The target was a DUF6917 domain-containing protein from Actinomycetes.

Target sequence: MRDNGSKREVTGTLVKVLAYRQDDRGRCLETFTSRCVRTGEIHELVTTTDTDPEAPIGPVGFLGFAEIDRAGVLDRGDEVWIGTKLLGTVLGFDASHFPDQHAILIHNGRTITGEDVGLEPEQQVRFRAW

Starting nanobody, numbered sequentially along the chain: EVQLVESGGGLVQPGGSLTLSCAASGSTSIIQGMAWYRQAPGKKRELVAGINFFGRTKYMDSVKGRFTISRDNAKNSVYLQMNSLRAEDTAVYYCTANLGRTSYDDEVEYWGQGTLVTVSS

Predicted structure:
Amino acid sequence: MRDNGSKREVTGTLVKVLAYRQDDRGRCLETFTSRCVRTGEIHELVTTTDTDPEAPIGPVGFLGFAEIDRAGVLDRGDEVWIGTKLLGTVLGFDASHFPDQHAILIHNGRTITGEDVGLEPEQQVRFRAW
Amino acid sequence: EVQLVESGGGLVQPGGSLTLSCAASGSTSIIQGMAWYRQAPGKKRELVAGINFFGRTKYMDSVKGRFTISRDNAKNSVYLQMNSLRAEDTAVYYCTANLGRTSYDDEVEYWGQGTLVTVSS
């Protein structure tokens, strides 16, 4: 797939940092490769070692929660940045077990938590198209 | 951790073609994307082409339509097919890999040693 048109950069603000991992999340990702996000929505940011979005997700690390500041469309393959640091690449999406919250699964190749990276509340998150 | 080995550079006449290869080894499952940069004498390094984990590509404007980046996931390798070469394409070409962060201090961009491409009549 080569023809994604240009799009607005989506940005968010970290509102809570997390520090725990799960060995086996156990759920498959949503089949859609894109998600529309609106300003004010809170999304969970989750890293994984998995590379196959069609299989149940195994080990994960929790980065935290981000409130969307600039609305737009997130796509599989978008880069996730804080400052000048690349945290990983969007793998896909899944429904959070919290009401009105959805998780964004990020391929990092590791189960990195927000504390591992040294994240702080109020840092800006940018979702950049490749 | 990650090692990058480039090959395929050489001398070629204008209008000619050349294929660069880069094999990645080590902790390759953490690679987010790979790219080719080049540096001509006295110039800054510049991005030539990149390909991410999911196969999306990007190119600098001056090489669009002439260069093609591709990858072989089974061999953890990336290729740059360079067609319609011009004198201004002469440079040392570097393979790079970006990794996701493991800590706040982690600078995770790896560079190969470079391979020289010379385009001259």

All structures and outcomes here were computed, and none was measured.

The first design carried N52S in the binder's CDR2, and predicted affinity decreased sharply. N52 had hydrogen-bonded to the backbone of target G77 and rested against target W130. Serine may have been too short to do the same, although the variant could not be placed reliably enough to check. The starting nanobody remained the incumbent, the best design so far.

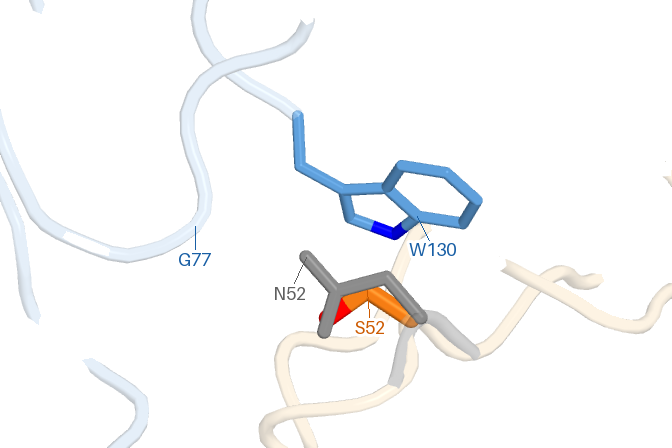
N52S overlaid on the earlier pose, with the old side chain in gray, the new one in orange and target G77 and W130 in blue. Each close-up shows one of several predicted models, with close polar atoms joined by dashes; the text goes by what most predictions agree on, which may be fewer bonds.

R101E, in CDR3, was computed to be highly unfavorable. R101 had paired its backbone with that of target L86 and lain against target K85, despite their shared positive charge. Reversing a charge can relieve such repulsion, but the glutamate variant had no dependable binding geometry, leaving the cause of the loss unclear. Arginine stayed.

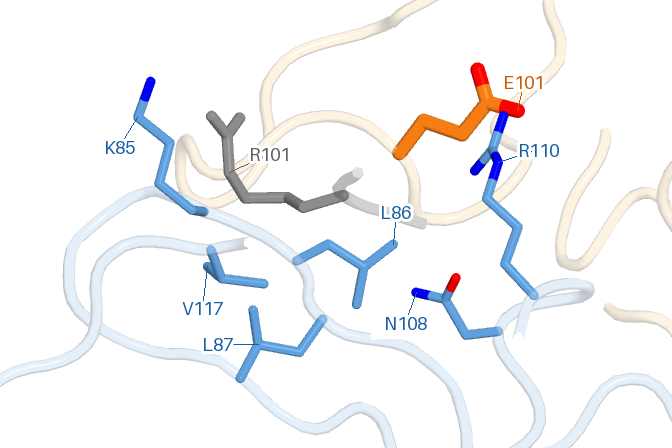
R101E overlaid on the earlier pose, among target K85, L86, N108 and V117.

With D105E, also in CDR3, the modelled interaction got much weaker. D105 had only grazed target K85, and the variant's placement was uncertain. The contacts did not explain why lengthening an acidic side chain by one carbon cost so much. The incumbent was kept.

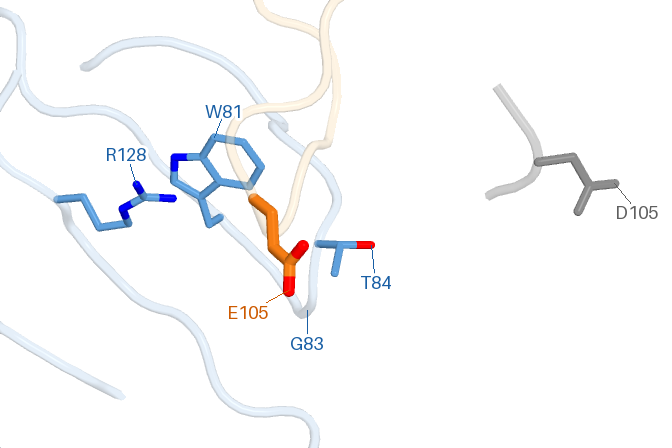
D105E overlaid on the earlier pose, with target W81, G83, T84 and R128.

The CDR1 substitution I30W came out behind in the prediction and was dropped. I30 had rested against target G109 and R110. The bulky indole of tryptophan may have been hard to accommodate there, but no trustworthy pose was available to show it.

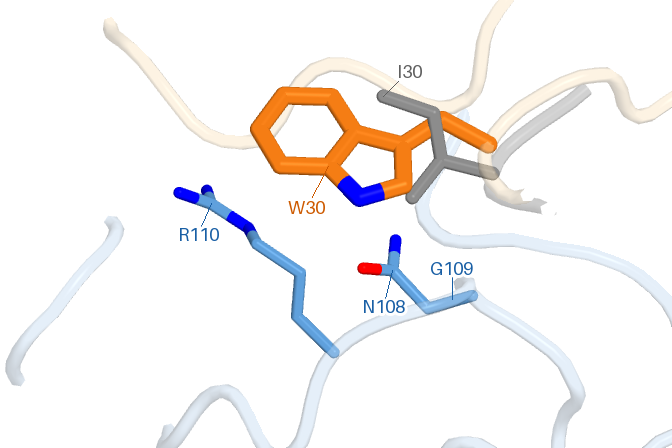
I30W beside target N108, G109 and R110.

At the same position, I30S increased predicted affinity. Serine exchanged the packing against target G109 and R110 for a hydrogen bond to the backbone of target N108, while binder F54 lost contact with target V90. Taken with the tryptophan result, this suggested that the site suited a small polar group better than hydrophobic bulk. This design became the incumbent.

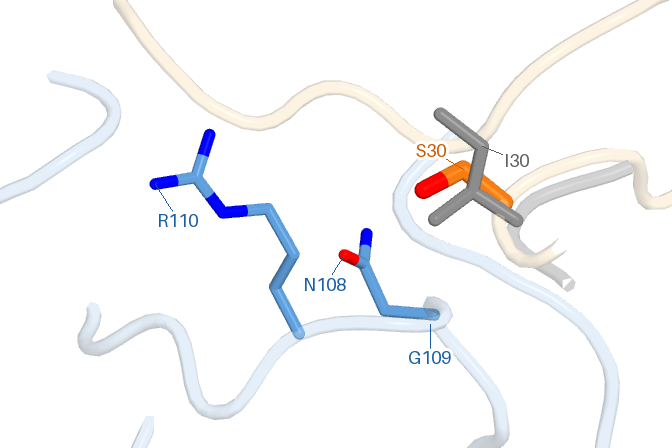
I30S beside target N108, G109 and R110.

The next design combined N98L and Y104K in CDR3, and the modelled interaction got stronger. Where N98 had hardly reached target L86, leucine packed against both L86 and W81, hydrophobic partners suited to its nonpolar side chain. In the incumbent, Y104 had only brushed target K85 and D116 to G118, whereas lysine settled against V117 and G118. Binder N52 lost its hydrogen bond to target G77. Both substitutions were carried forward, and neither could be credited alone.

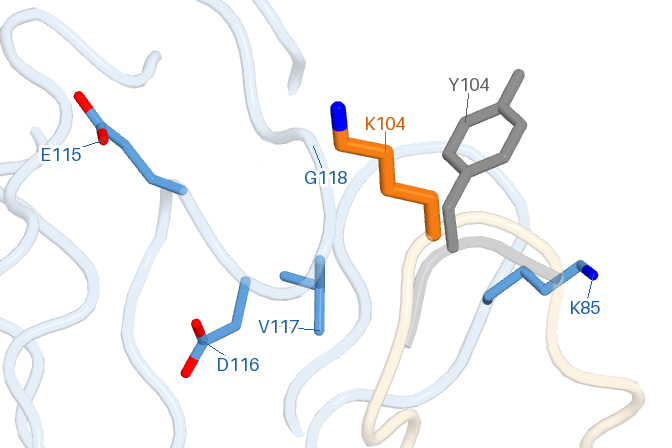
Y104K with target K85 and the stretch from E115 to G118.

V108Q, further along CDR3, was predicted to be helpful and joined the incumbent. Glutamine kept valine's contact with target K85 and added hydrogen bonds to the backbone of target T84 and L86, which a valine side chain cannot form. These plausibly outweighed the loss of packing between binder Q32 and target H107.

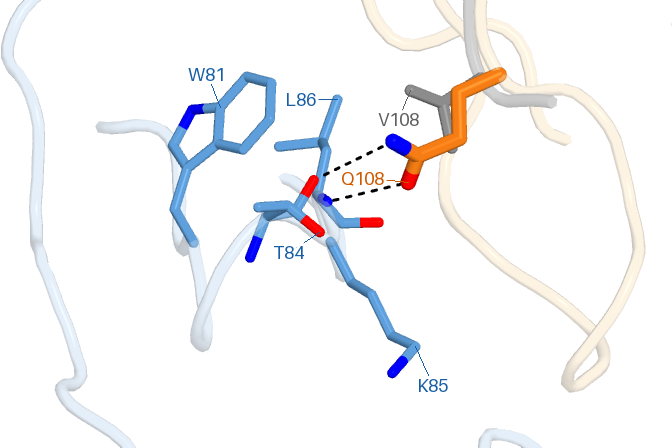
V108Q with target W81, T84, K85 and L86.

R101S came out ahead in the prediction and was retained. Serine gave up arginine's contact with target V117 but preserved the packing against target K85 and the backbone hydrogen bonds to target L86 and N108. Target K85 also changed partners: it lost its packing with binder Q108, while gaining hydrogen bonds to the backbone of binder S103 and K104 and a salt bridge with binder D106. Removing a large, positive neighbor may have let the loop close around this lysine.

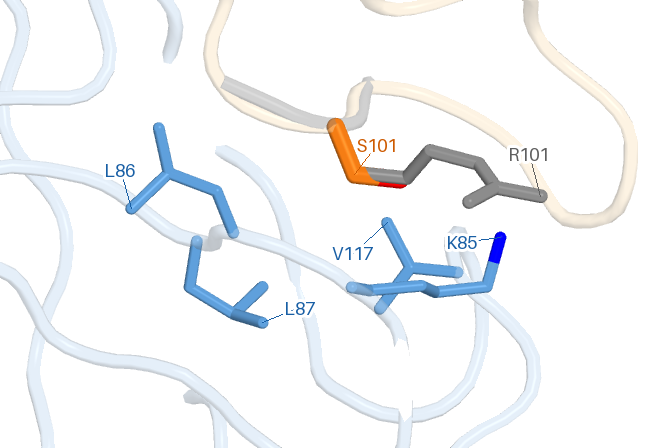
R101S with target K85, L86, L87 and V117.

S27N, in CDR1, left predicted affinity essentially unchanged. Serine and asparagine both made only glancing contact with target R110, consistent with a peripheral position where either polar residue would serve. The incumbent kept S27.

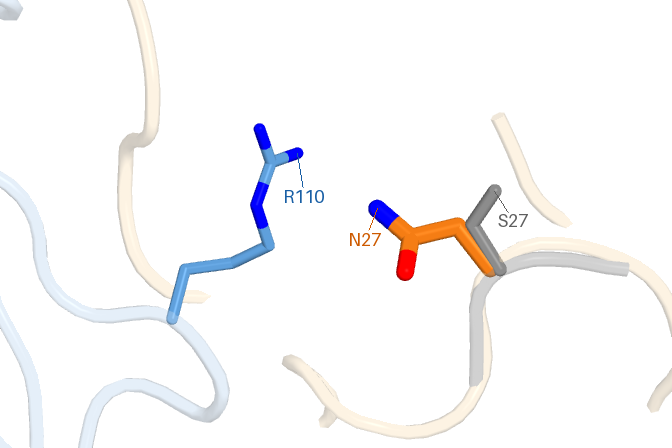
S27N near target R110.

In CDR2, F53V was computed to be favorable. F53 had lain against target T51 and H107, and valine kept H107 while trading T51 for T89. The neighboring binder F54 picked up contacts with target T51 and H107, and binder Q32 regained its packing against H107. The smaller hydrophobic residue seemed to give its neighbors room to fit more closely. This design took over as the incumbent.

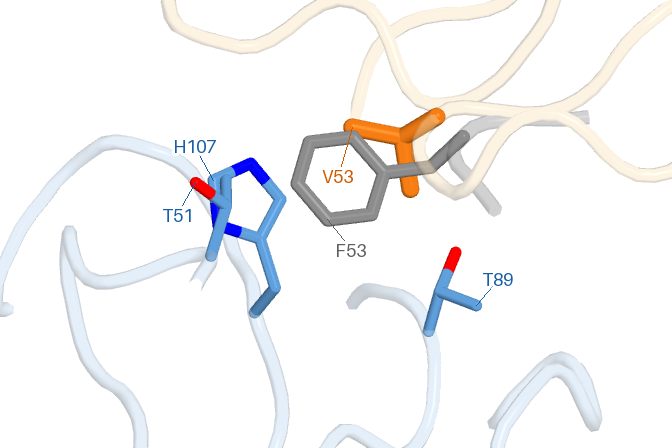
F53V with target T51, T89 and H107.

Predicted affinity decreased with S101D. Aspartate kept serine's contacts and added target V117, and binder Q108 again packed against target K85. However, the backbone of binder S103 and K104 lost its hydrogen bonds to K85, and K104 lost its backbone pairing with target D116. An acid at position 101 may have disturbed the loop's fit, however attractive it looked beside a lysine. Serine was kept.

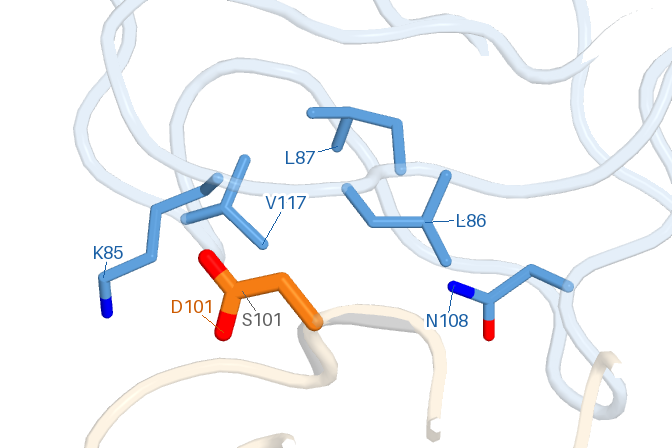
S101D with target K85, L86, N108 and V117.

The CDR2 substitution G50Y was predicted to be harmful. Glycine had scarcely met target W130, whereas tyrosine packed against it and hydrogen-bonded to target E79. Binder N52 recovered its hydrogen bond to target G77 but lost its contact with W130. The large ring may have crowded N52 aside, though the contacts alone did not account for the decline. The incumbent stood.

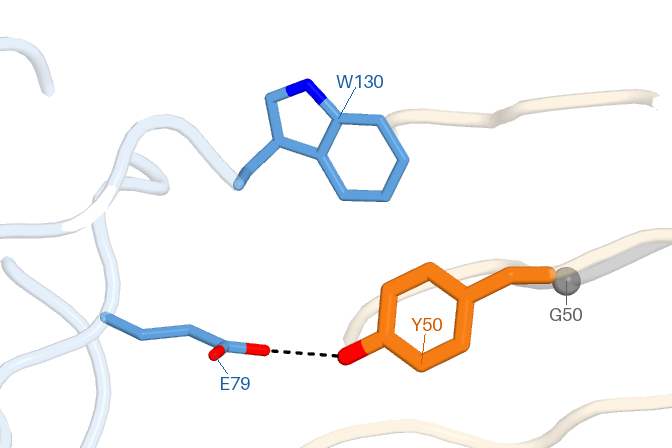
G50Y with target E79 and W130.

R56K, in the same loop, was predicted to be harmless but brought no clear gain. Lysine preserved the positive charge and the packing against target W130, adding a backbone hydrogen bond to W130 and contact with target D3. These additions evidently counted for little, and R56 stayed.

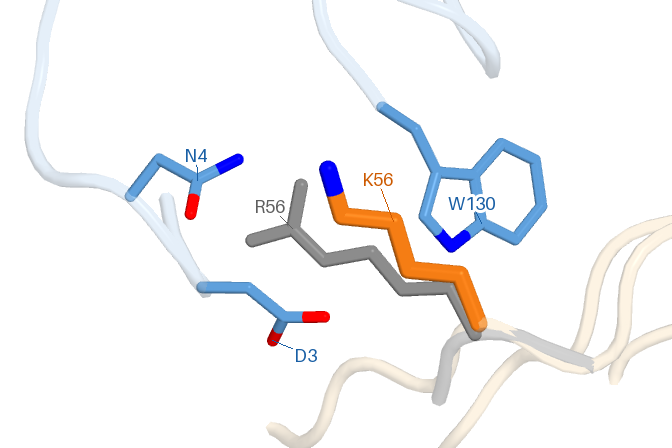
R56K with target D3, N4 and W130.

With G50A, the modelled interaction was about as strong as before. Alanine's methyl group turned a marginal contact with target W130 into packing. Position 50 thus appeared to tolerate a small side chain better than a tyrosine, without rewarding it. Glycine was retained.

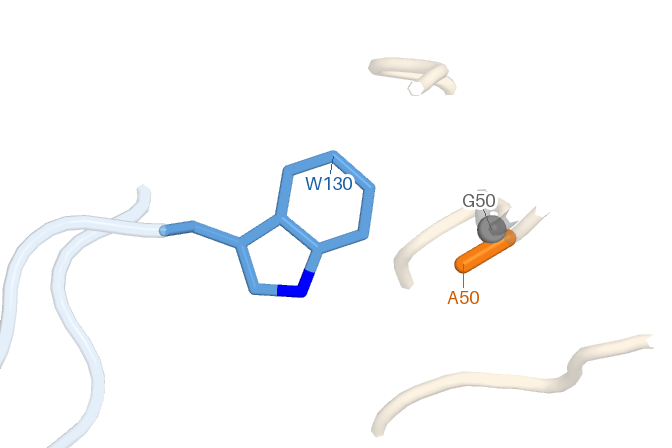
G50A beside target W130.

A design pairing N52Y with S101D came out far behind in the prediction and was set aside. The nanobody adopted a different pose. Whereas N52 had packed only against target W130, tyrosine also reached target E79, L86 and T89 and hydrogen-bonded to E79. D101 merely skimmed target T84, having lost serine's packing against K85 and its backbone bonds to L86 and N108. S101D alone had been less damaging, so N52Y probably added to the harm in this combination, perhaps by pulling CDR3 out of place.

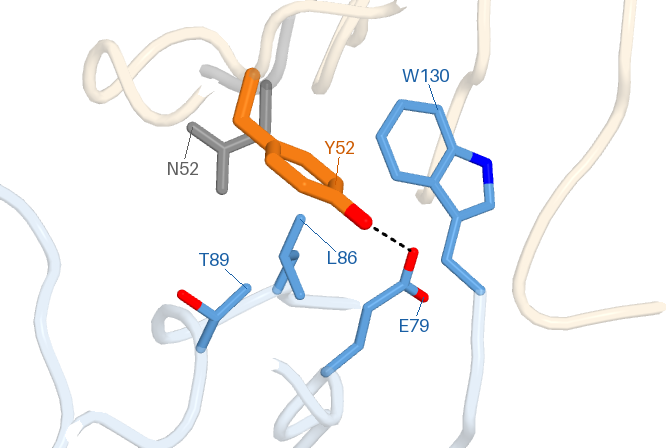
N52Y with target E79, L86, T89 and W130, with the old binder overlaid on the new pose.

The best design overall was the incumbent established by F53V. It carried I30S, F53V, N98L, R101S, Y104K and V108Q, had a confidently modelled interface, and came out far ahead of the starting nanobody in the prediction.

Final sequence: EVQLVESGGGLVQPGGSLTLSCAASGSTSSIQGMAWYRQAPGKKRELVAGINVFGRTKYMDSVKGRFTISRDNAKNSVYLQMNSLRAEDTAVYYCTALLGSTSKDDEQEYWGQGTLVTVSS

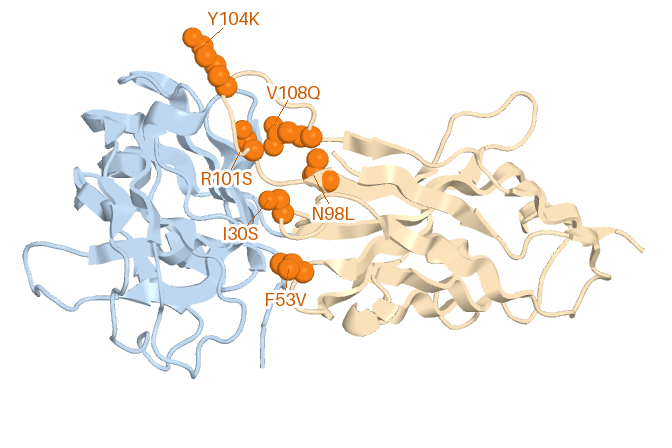
The whole final complex, with the target in pale blue, the binder in pale orange and the side chains that differ from the start as orange spheres.

Against this target, the predictions favored a binder that combined hydrogen bonds to the target's backbone with closely fitted packing. In CDR1, that meant a small polar S30 bonding to target N108, and Q32 lying across target L86, G88 and H107 while bonding to T89 and N108. In CDR2, it meant a compact hydrophobic V53 beside the aromatic F54, which covered the target surface around T51, G77, T89 to L91 and H107. Binder N52, R56 and K58 gathered around target W130. Q32, F54 and K58 were never varied, so their importance rested on modelled contacts alone.

In CDR3, the predictions favored a small, uncharged S101 paired with the backbone of target L86, leaving target K85 to engage the backbone of binder S103 and K104 and the acidic D106. They also favored the polar Q108 within reach of the L86 backbone and, as a pair, the hydrophobic L98 against target W81 and L86 and the long K104 side chain against target V117 and G118. Binder T102, also untested, added packing against target R110 and I112.

The predictions argued against large aromatic residues at binder positions 30 and 50, acids at 101, shortening N52 to serine and lengthening D105 to glutamate, as well as tyrosine at 52 in the one combination tried. Neither additional contacts nor an opposite charge near target K85 was enough in itself to increase predicted affinity.